Mutating a minibinder against 8-oxo-dGTP diphosphatase

The target is 8-oxo-dGTP diphosphatase from Actinomycetes.

Target sequence: MRTDLPRGAVAIITNSKGELLLHLRDDIPSIAWPGHWSVLGGGCDPGEHPRRAIVRELREEAGLTITRLEELCEVFDEHGSGQLITVYAANWDGDAALLPLSEGAKLSWVAPGQLDTLTIPPFIRTAIDRYLAARP

Starting minibinder: SRRRRRYRAFLRELAQYADLLSPEAIREILRYYRKYGGEFLLGGWPRAVAYFRERAEERQQQQQ

Modelled complex:
Amino acid sequence: MRTDLPRGAVAIITNSKGELLLHLRDDIPSIAWPGHWSVLGGGCDPGEHPRRAIVRELREEAGLTITRLEELCEVFDEHGSGQLITVYAANWDGDAALLPLSEGAKLSWVAPGQLDTLTIPPFIRTAIDRYLAARP
Amino acid sequence: SRRRRRYRAFLRELAQYADLLSPEAIREILRYYRKYGGEFLLGGWPRAVAYFRERAEERQQQQQ
């Protein structure tokens, strides 16, 4: 089963205040998790390693060039894209409001205490919770 | 590149439905494909075509 799964990658990006960089997904029916808040990322191209995919997606979606990415875990988006997702972590202290806006996206710094006010895909919330629990 | 090959394959598929779509619907489909890639078609072509066709028709009616 898992050998035939499409692959993707996402990045949990935090700033020095411990806030998470989240974006609001477009509300169209042809994508996974429409209208949900999620982390930046996307699917791997054929033959593309997840680390290369996340570097490319951060640049394309947010204009971010981040070279220090730590692989954290894998999560399965069973009820959405059907992708096996590699989760990365990175630090970035920039102003989200200054990033080039991708079409249809809202991009915000979100404090961990505010996560319950947002609608987030369960597999993404699981990854965020694991990351936060592992922090010193 | 791998990305260009995927895009060409997507365009060949879109062409099979072009007679069902207004120019506005086609432009929107292209915009969302660039943003979401393969994820864009999770529900398949018929669902995507139906959605963007109806959305474009609604906009045209609002302009009248």

All the structures and binding outcomes here come from computation, and none has been measured.

The first design makes the mutation S1M at the binder's N-terminus, where the serine has no lasting contact with the target. The predicted effect on binding is neutral, so the starting sequence remains the parent, the best design so far and the one each mutation is made on. Methionine finds no partner either, which probably explains the result. Elsewhere, binder F52 meets target I28 and binder L42 leaves target S81, with no net benefit.

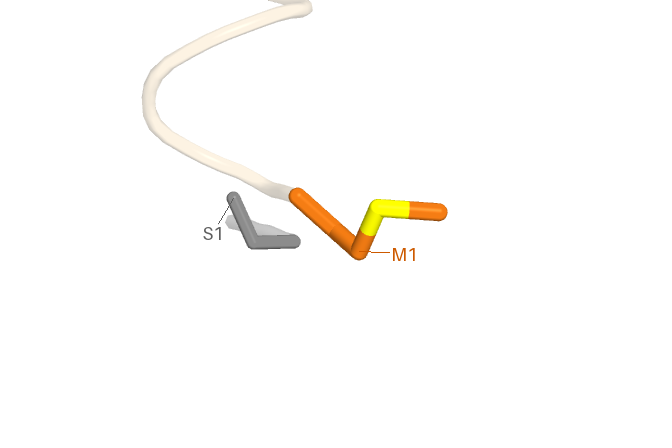
S1M, with no target residue near enough to draw; close-ups show old side chains in gray, new ones in orange and target residues in blue. These views use one predicted model apiece and draw its polar contacts as dashes; some don't hold up in repeat predictions, and the text doesn't count them.

E39D shortens a glutamate in the binder loop after helix 2. E39 forms a salt bridge with target R25, rests against I31 and A32, and hydrogen bonds to the A32 backbone. Between parent and variant, neither is predicted to bind better, and the parent stays. Aspartate gives up those contacts but hydrogen bonds to target Q83, while binder L41 gains a backbone hydrogen bond with target S30. The salt bridge therefore seems dispensable when other polar contacts replace it.

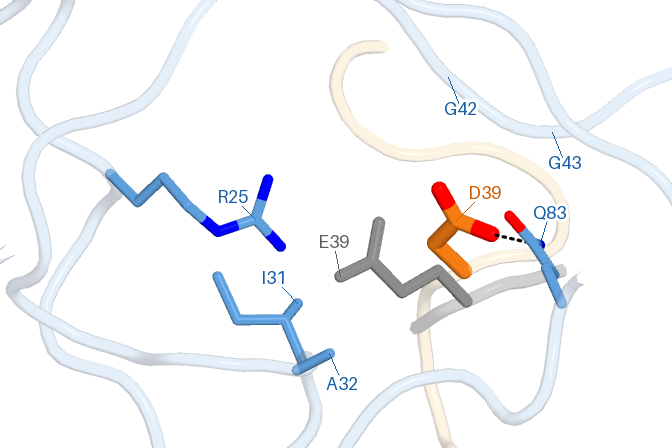
E39D among target R25, I31, A32 and Q83.

Y36E and L41Q come together. Y36, in binder helix 2, lies against target D26 and I31 and hydrogen bonds to both the side chain and backbone of D26; loop residue L41 only grazes target S30. Once both are introduced, the binder is expected to be weaker, and the pair is dropped. The variant cannot be placed reliably on the target. Swapping a ring for a negative charge beside D26 is a plausible cause, but the mutations cannot be judged separately.

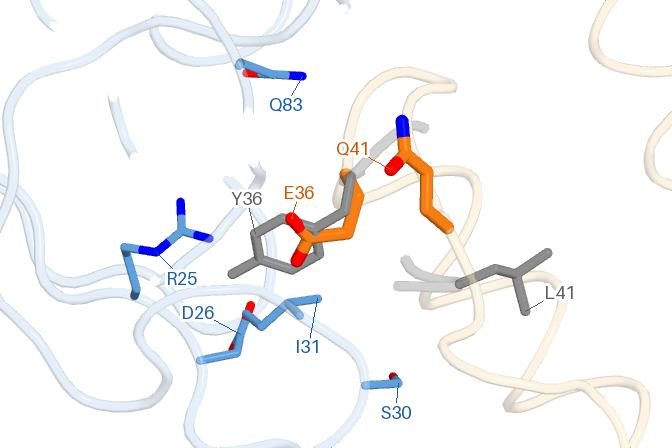
Y36E and L41Q, laid onto the parent's pose, near target R25, D26, S30 and I31.

E39V puts a small, branched hydrophobic residue in place of the glutamate that pairs with target R25. Judged against the parent, it greatly diminishes predicted binding, and its position on the target is uncertain. Aspartate was tolerated here, so the likely problem is losing the carboxylate: valine's side chain can neither balance a charge nor accept a hydrogen bond.

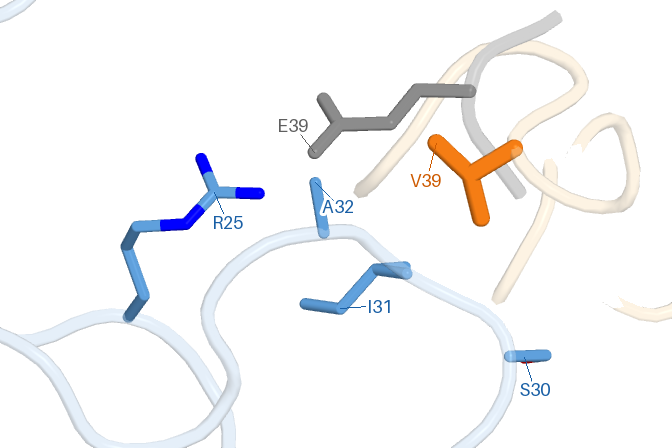
E39V, overlaid on the parent's pose, with target R25, S30, I31 and A32.

L42W enlarges a binder loop residue that sits against target A32 and S81. The computed verdict is unfavorable. No dependable binding geometry emerges, so we can only infer that the indole is too bulky for the space leucine occupies.

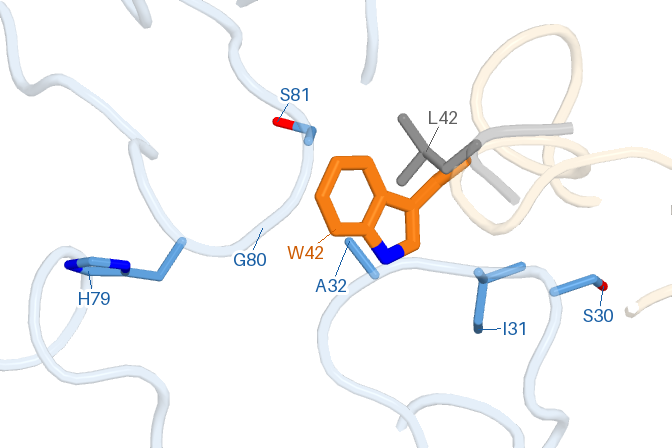
L42W beside target S30, A32, G80 and S81.

R2S shortens an arginine in binder helix 1 that touches target P46 and hydrogen bonds to its backbone. Neither sequence comes out as the better binder in the model, and R2 is retained. Serine keeps the touch but loses the hydrogen bond, while the binder's L41 and F52 pick up contacts with target S30 and I28. That bond may be worth little, as is common where water competes, or the gains may offset it.

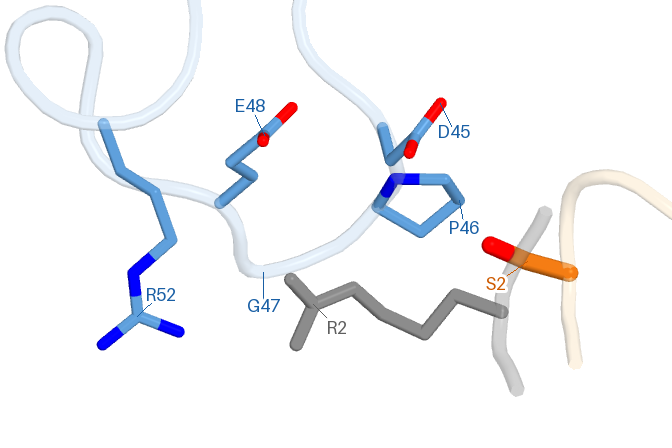
R2S near target D45, P46 and G47.

Y36M changes, on its own, the tyrosine that engages target D26 and I31. With methionine in place, the binder is predicted to be weaker, and no convincing complex is found. Methionine is hydrophobic but has neither a flat ring nor a hydroxyl, so hydrophobicity alone appears insufficient here. Which missing feature matters more is unresolved.

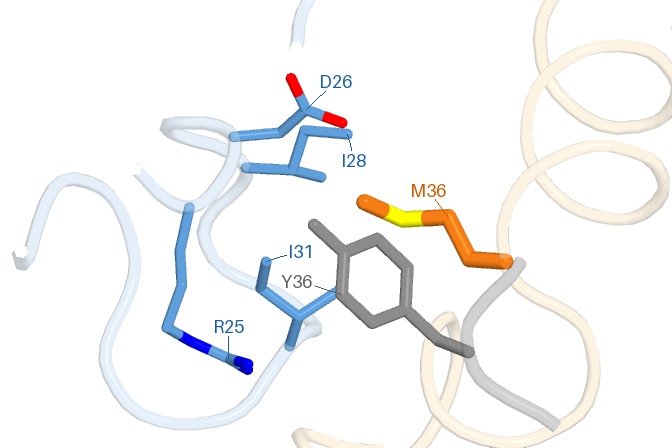
Y36M with target R25, D26, I28 and I31.

L42R puts a long, charged side chain where leucine meets target A32 and S81. Relative to the parent, it reduces modelled binding and leaves the docking unsettled. Arginine and tryptophan differ chemically but both outsize leucine, which suggests limited room. This patch also offers no obvious partner for a positive charge.

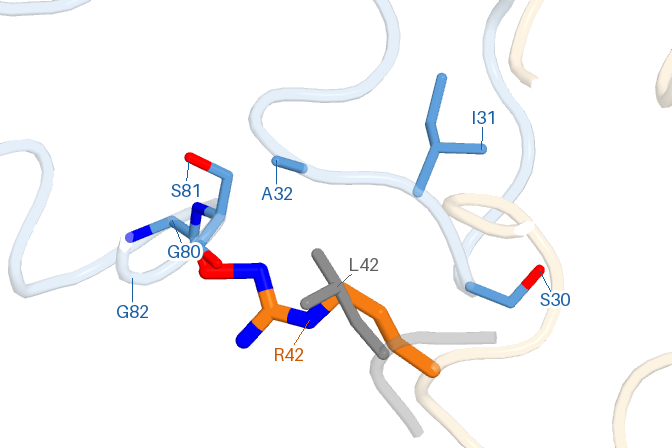
L42R next to target S30, A32, G80 and S81.

K35D reverses a charge in binder helix 2, where lysine forms a salt bridge with target D26 and hydrogen bonds to the backbone of target E103. The prediction goes against this mutation. Although the resulting arrangement is too uncertain to read, aspartate would be expected to turn attraction to D26 into repulsion.

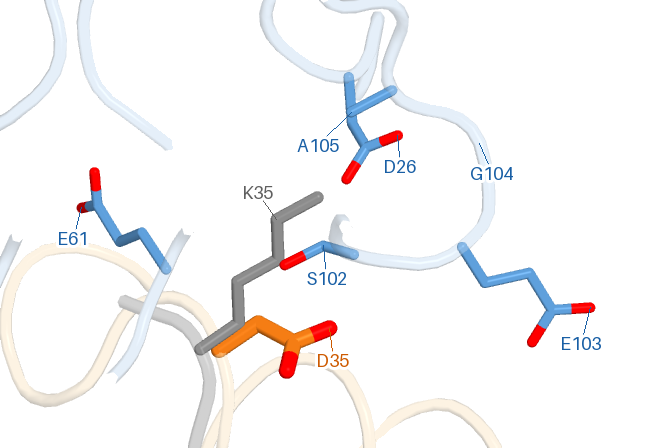
K35D facing target D26, S102 and E103.

R47V replaces an arginine in binder helix 3 that lies against target P29. Of the two sequences, the variant is the better predicted binder, and it becomes the parent. Valine keeps the P29 contact, and binder F52 now meets target I28. A proline ring offers nonpolar surface and no charge, so a compact hydrophobic neighbor may suit it better than a flexible arginine. The F52 contact is unlikely to be the whole explanation, since it also appeared with S1M and R2S.

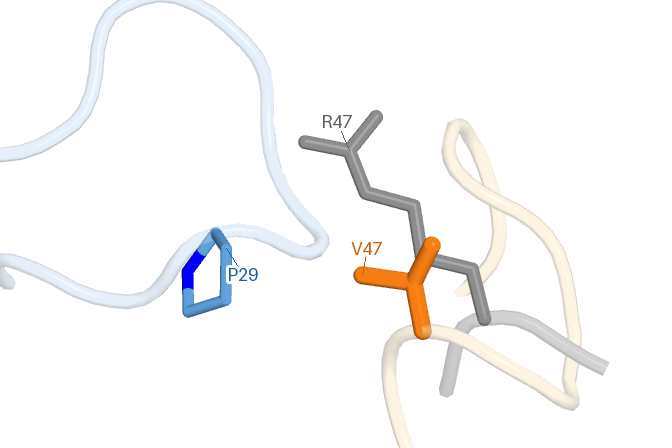
R47V against target P29.

The next design combines E39L, at the glutamate paired with target R25, and F52Y, at the helix 3 ring touching target I28. Once they are introduced, predicted binding is far weaker and the model cannot settle on a placement. The result resembles E39V, so losing the carboxylate could account for it. It tells us little about tyrosine at 52.

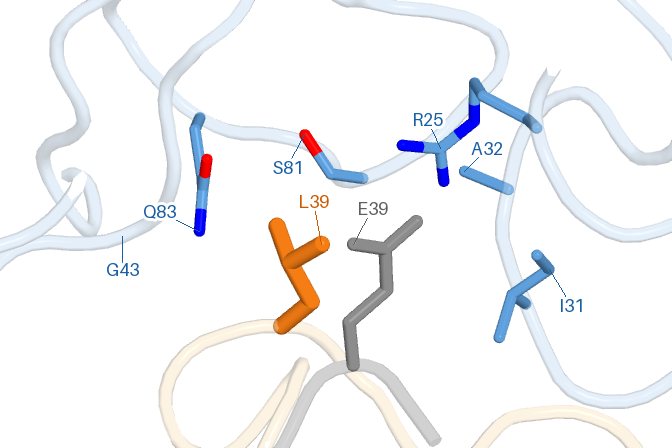
E39L, superimposed on the parent's pose, near target R25, I31, A32 and Q83.

A48V enlarges a helix 3 residue that only brushes target S30. Compared with the parent, it improves predicted binding and is carried forward alongside R47V. Valine's contact with S30 is just as marginal, so the contacts do not explain the gain. It may steady the binder's own fold, but that is conjecture.

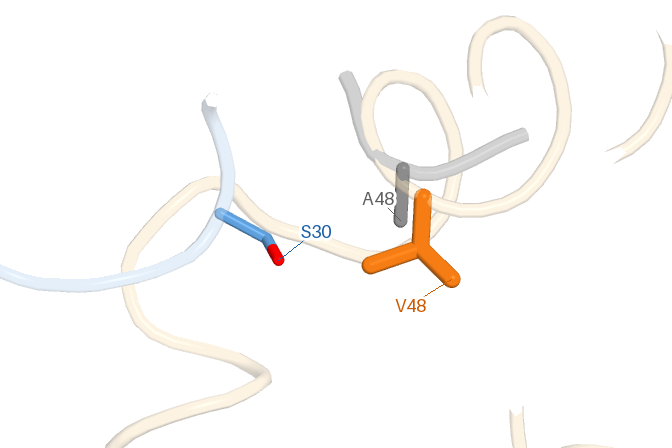
A48V near target S30.

Y36T removes the ring and shortens the side chain engaging target D26 and I31, while R55Y changes a helix 3 residue at the edge of target I28. The computed verdict on the pair is strongly unfavorable, with no trustworthy structure of the complex. Threonine has a hydroxyl but lacks tyrosine's reach. That fits the earlier losses at position 36, although R55Y may contribute.

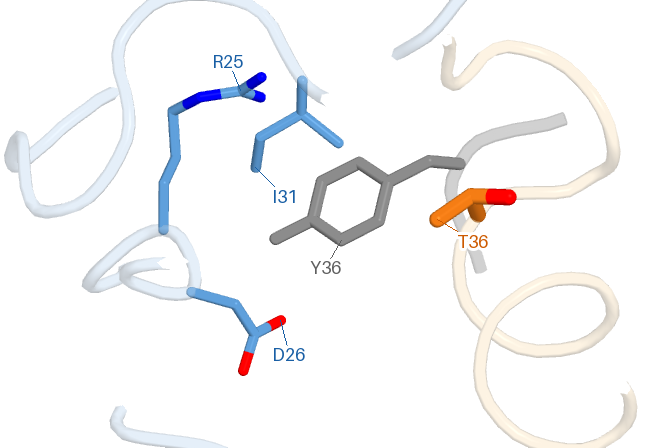
Y36T, placed on the parent's pose, with target R25, D26 and I31.

Y32A and F40L both remove aromatic rings. In the starting complex, Y32 of binder helix 2 rests on target D26 and I28, while loop residue F40 touches target I28 and S30 and makes a backbone hydrogen bond to S30. Between parent and variant, the model favors the variant, which becomes the new parent. The alanine only skims I28, and the leucine keeps just the hydrogen bond. Lost contacts do not readily explain a gain; perhaps less bulk around I28 lets neighboring residues settle better. Neither mutation can take the credit alone.

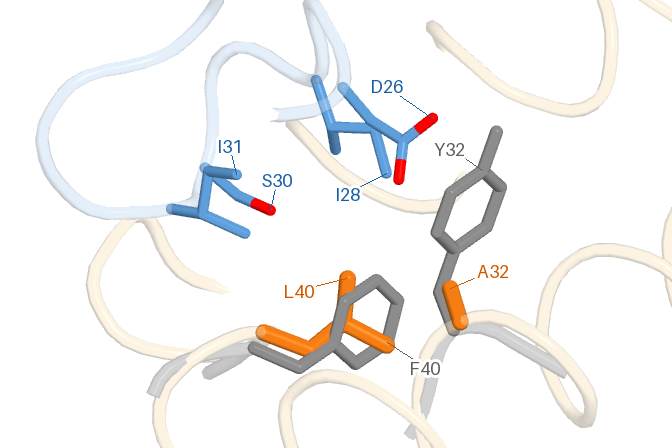
F40L and Y32A around target D26, I28, S30 and I31.

R3K comes with E39I. R3, in binder helix 1, forms salt bridges with target D45 and E60, close to the like charge of target R56; E39 still pairs with target R25. With both mutations, the binder is expected to be much weaker, and its orientation is unresolved. Another hydrophobic residue at 39 is the likelier cause, given E39V, so whether lysine can serve at 3 remains open.

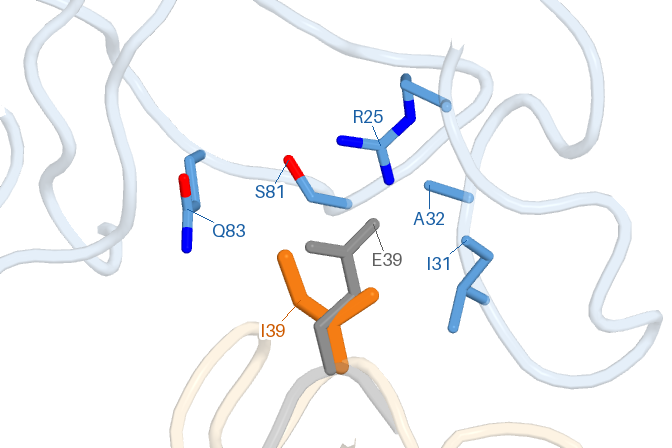
E39I, laid over the parent's pose, with target R25, I31 and A32.

E39F sets an aromatic ring where glutamate contacts target R25, I31 and A32. Against the parent, it sharply lowers predicted binding and yields no reliable complex. Rings can stack against arginine, but there is no sign of that helping here. Nonpolar side chains both small and large have now fared badly, which points to a need for polar chemistry.

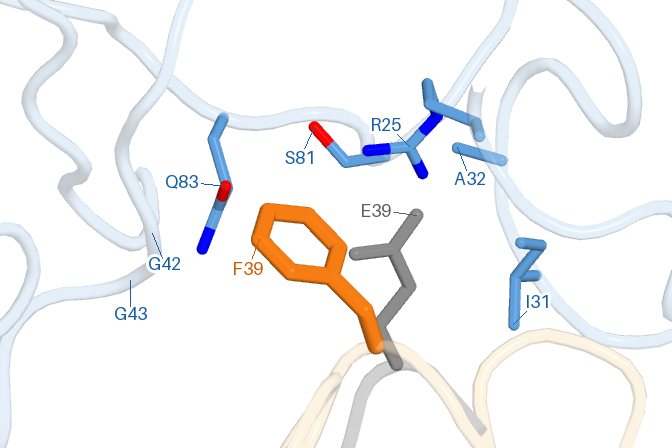
E39F among target R25, I31, A32 and Q83.

Y51W enlarges a helix 3 ring that lies over target I28 and P29. The predicted verdict is neutral, and tyrosine stays. Tryptophan keeps those contacts and also reaches target D27. Either ring seems to cover the useful surface, so extra contact need not mean extra predicted affinity.

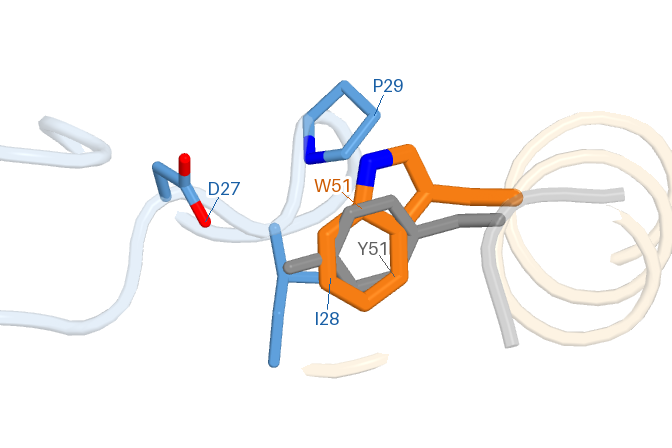
Y51W over target D27, I28 and P29.

K35N neutralizes the lysine paired with target D26, and L42F enlarges the leucine touching target A32. Of the two sequences, the parent is predicted to bind better. Asparagine loses the salt bridge and scarcely reaches D26, while phenylalanine trades A32 for target S81. Both changes echo earlier losses at these positions, so either or both could be responsible.

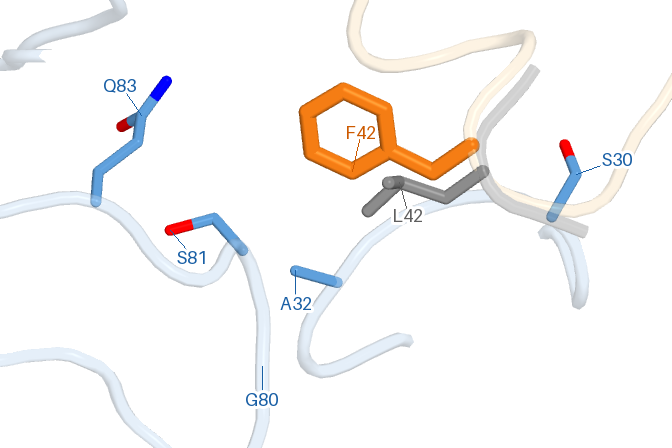
L42F near target S30, A32, G80 and S81.

L42R now returns on the current parent, whose leucine still rests against target A32. Once it is introduced, the binder is predicted to be far weaker. Arginine leaves A32 and hydrogen bonds to the backbone of target S30, while binder G43 loses its own backbone bond to S30. Binder R2 also leaves target P46, and binder R3 and L40 come against target R56 and I28. The long side chain appears to unseat the loop, at a cost its new hydrogen bond does not repay.

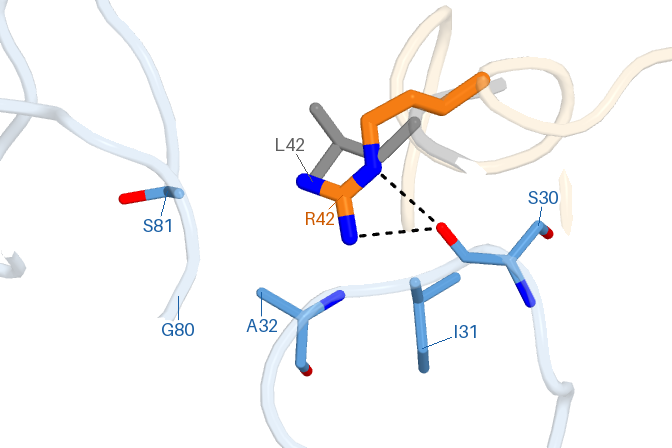
L42R in the current parent, beside target S30, I31, A32 and S81.

The best design overall carries Y32A, F40L, R47V and A48V. It is predicted to bind far better than the starting sequence, and its interface is modelled with confidence.

Final sequence: SRRRRRYRAFLRELAQYADLLSPEAIREILRAYRKYGGELLLGGWPVVVAYFRERAEERQQQQQ

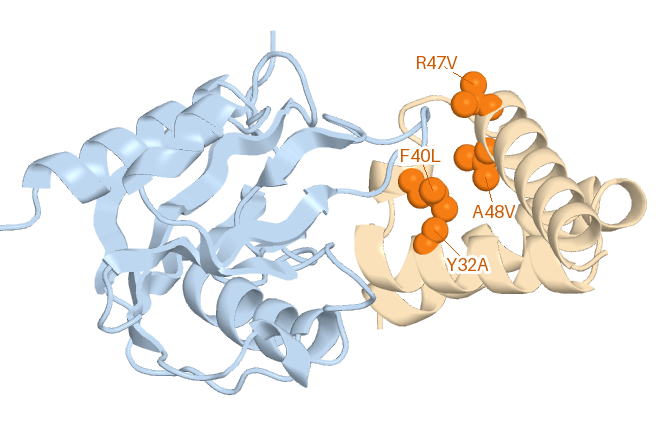
The final complex, with the target pale blue, the binder pale orange and side chains that differ from the start as orange spheres.

The predictions favor a binder that grips the target's stretch from R25 to A32 with a few well-matched polar groups. Binder position 39 needs a carboxylate: glutamate for target R25, or aspartate, which finds Q83 instead. Position 36 does best as tyrosine and 35 as lysine, both engaging target D26. Leucine fits at 42 against target A32, with the binder's backbone at 40 and 43 hydrogen bonding to target S30.

Around target I28 and P29, the model favors valine at binder positions 47 and 48, accepts tyrosine or tryptophan at 51, and prefers the smaller pair of alanine and leucine at 32 and 40. Binder F52 touches I28 and R3 pairs with target D45 and E60, though neither was changed alone. Positions 1 and 2 tolerate the substitutions tried. The things to avoid, on these predictions, are hydrophobic residues at 39, losing the tyrosine at 36, a negative charge at 35, and side chains larger than leucine at 42.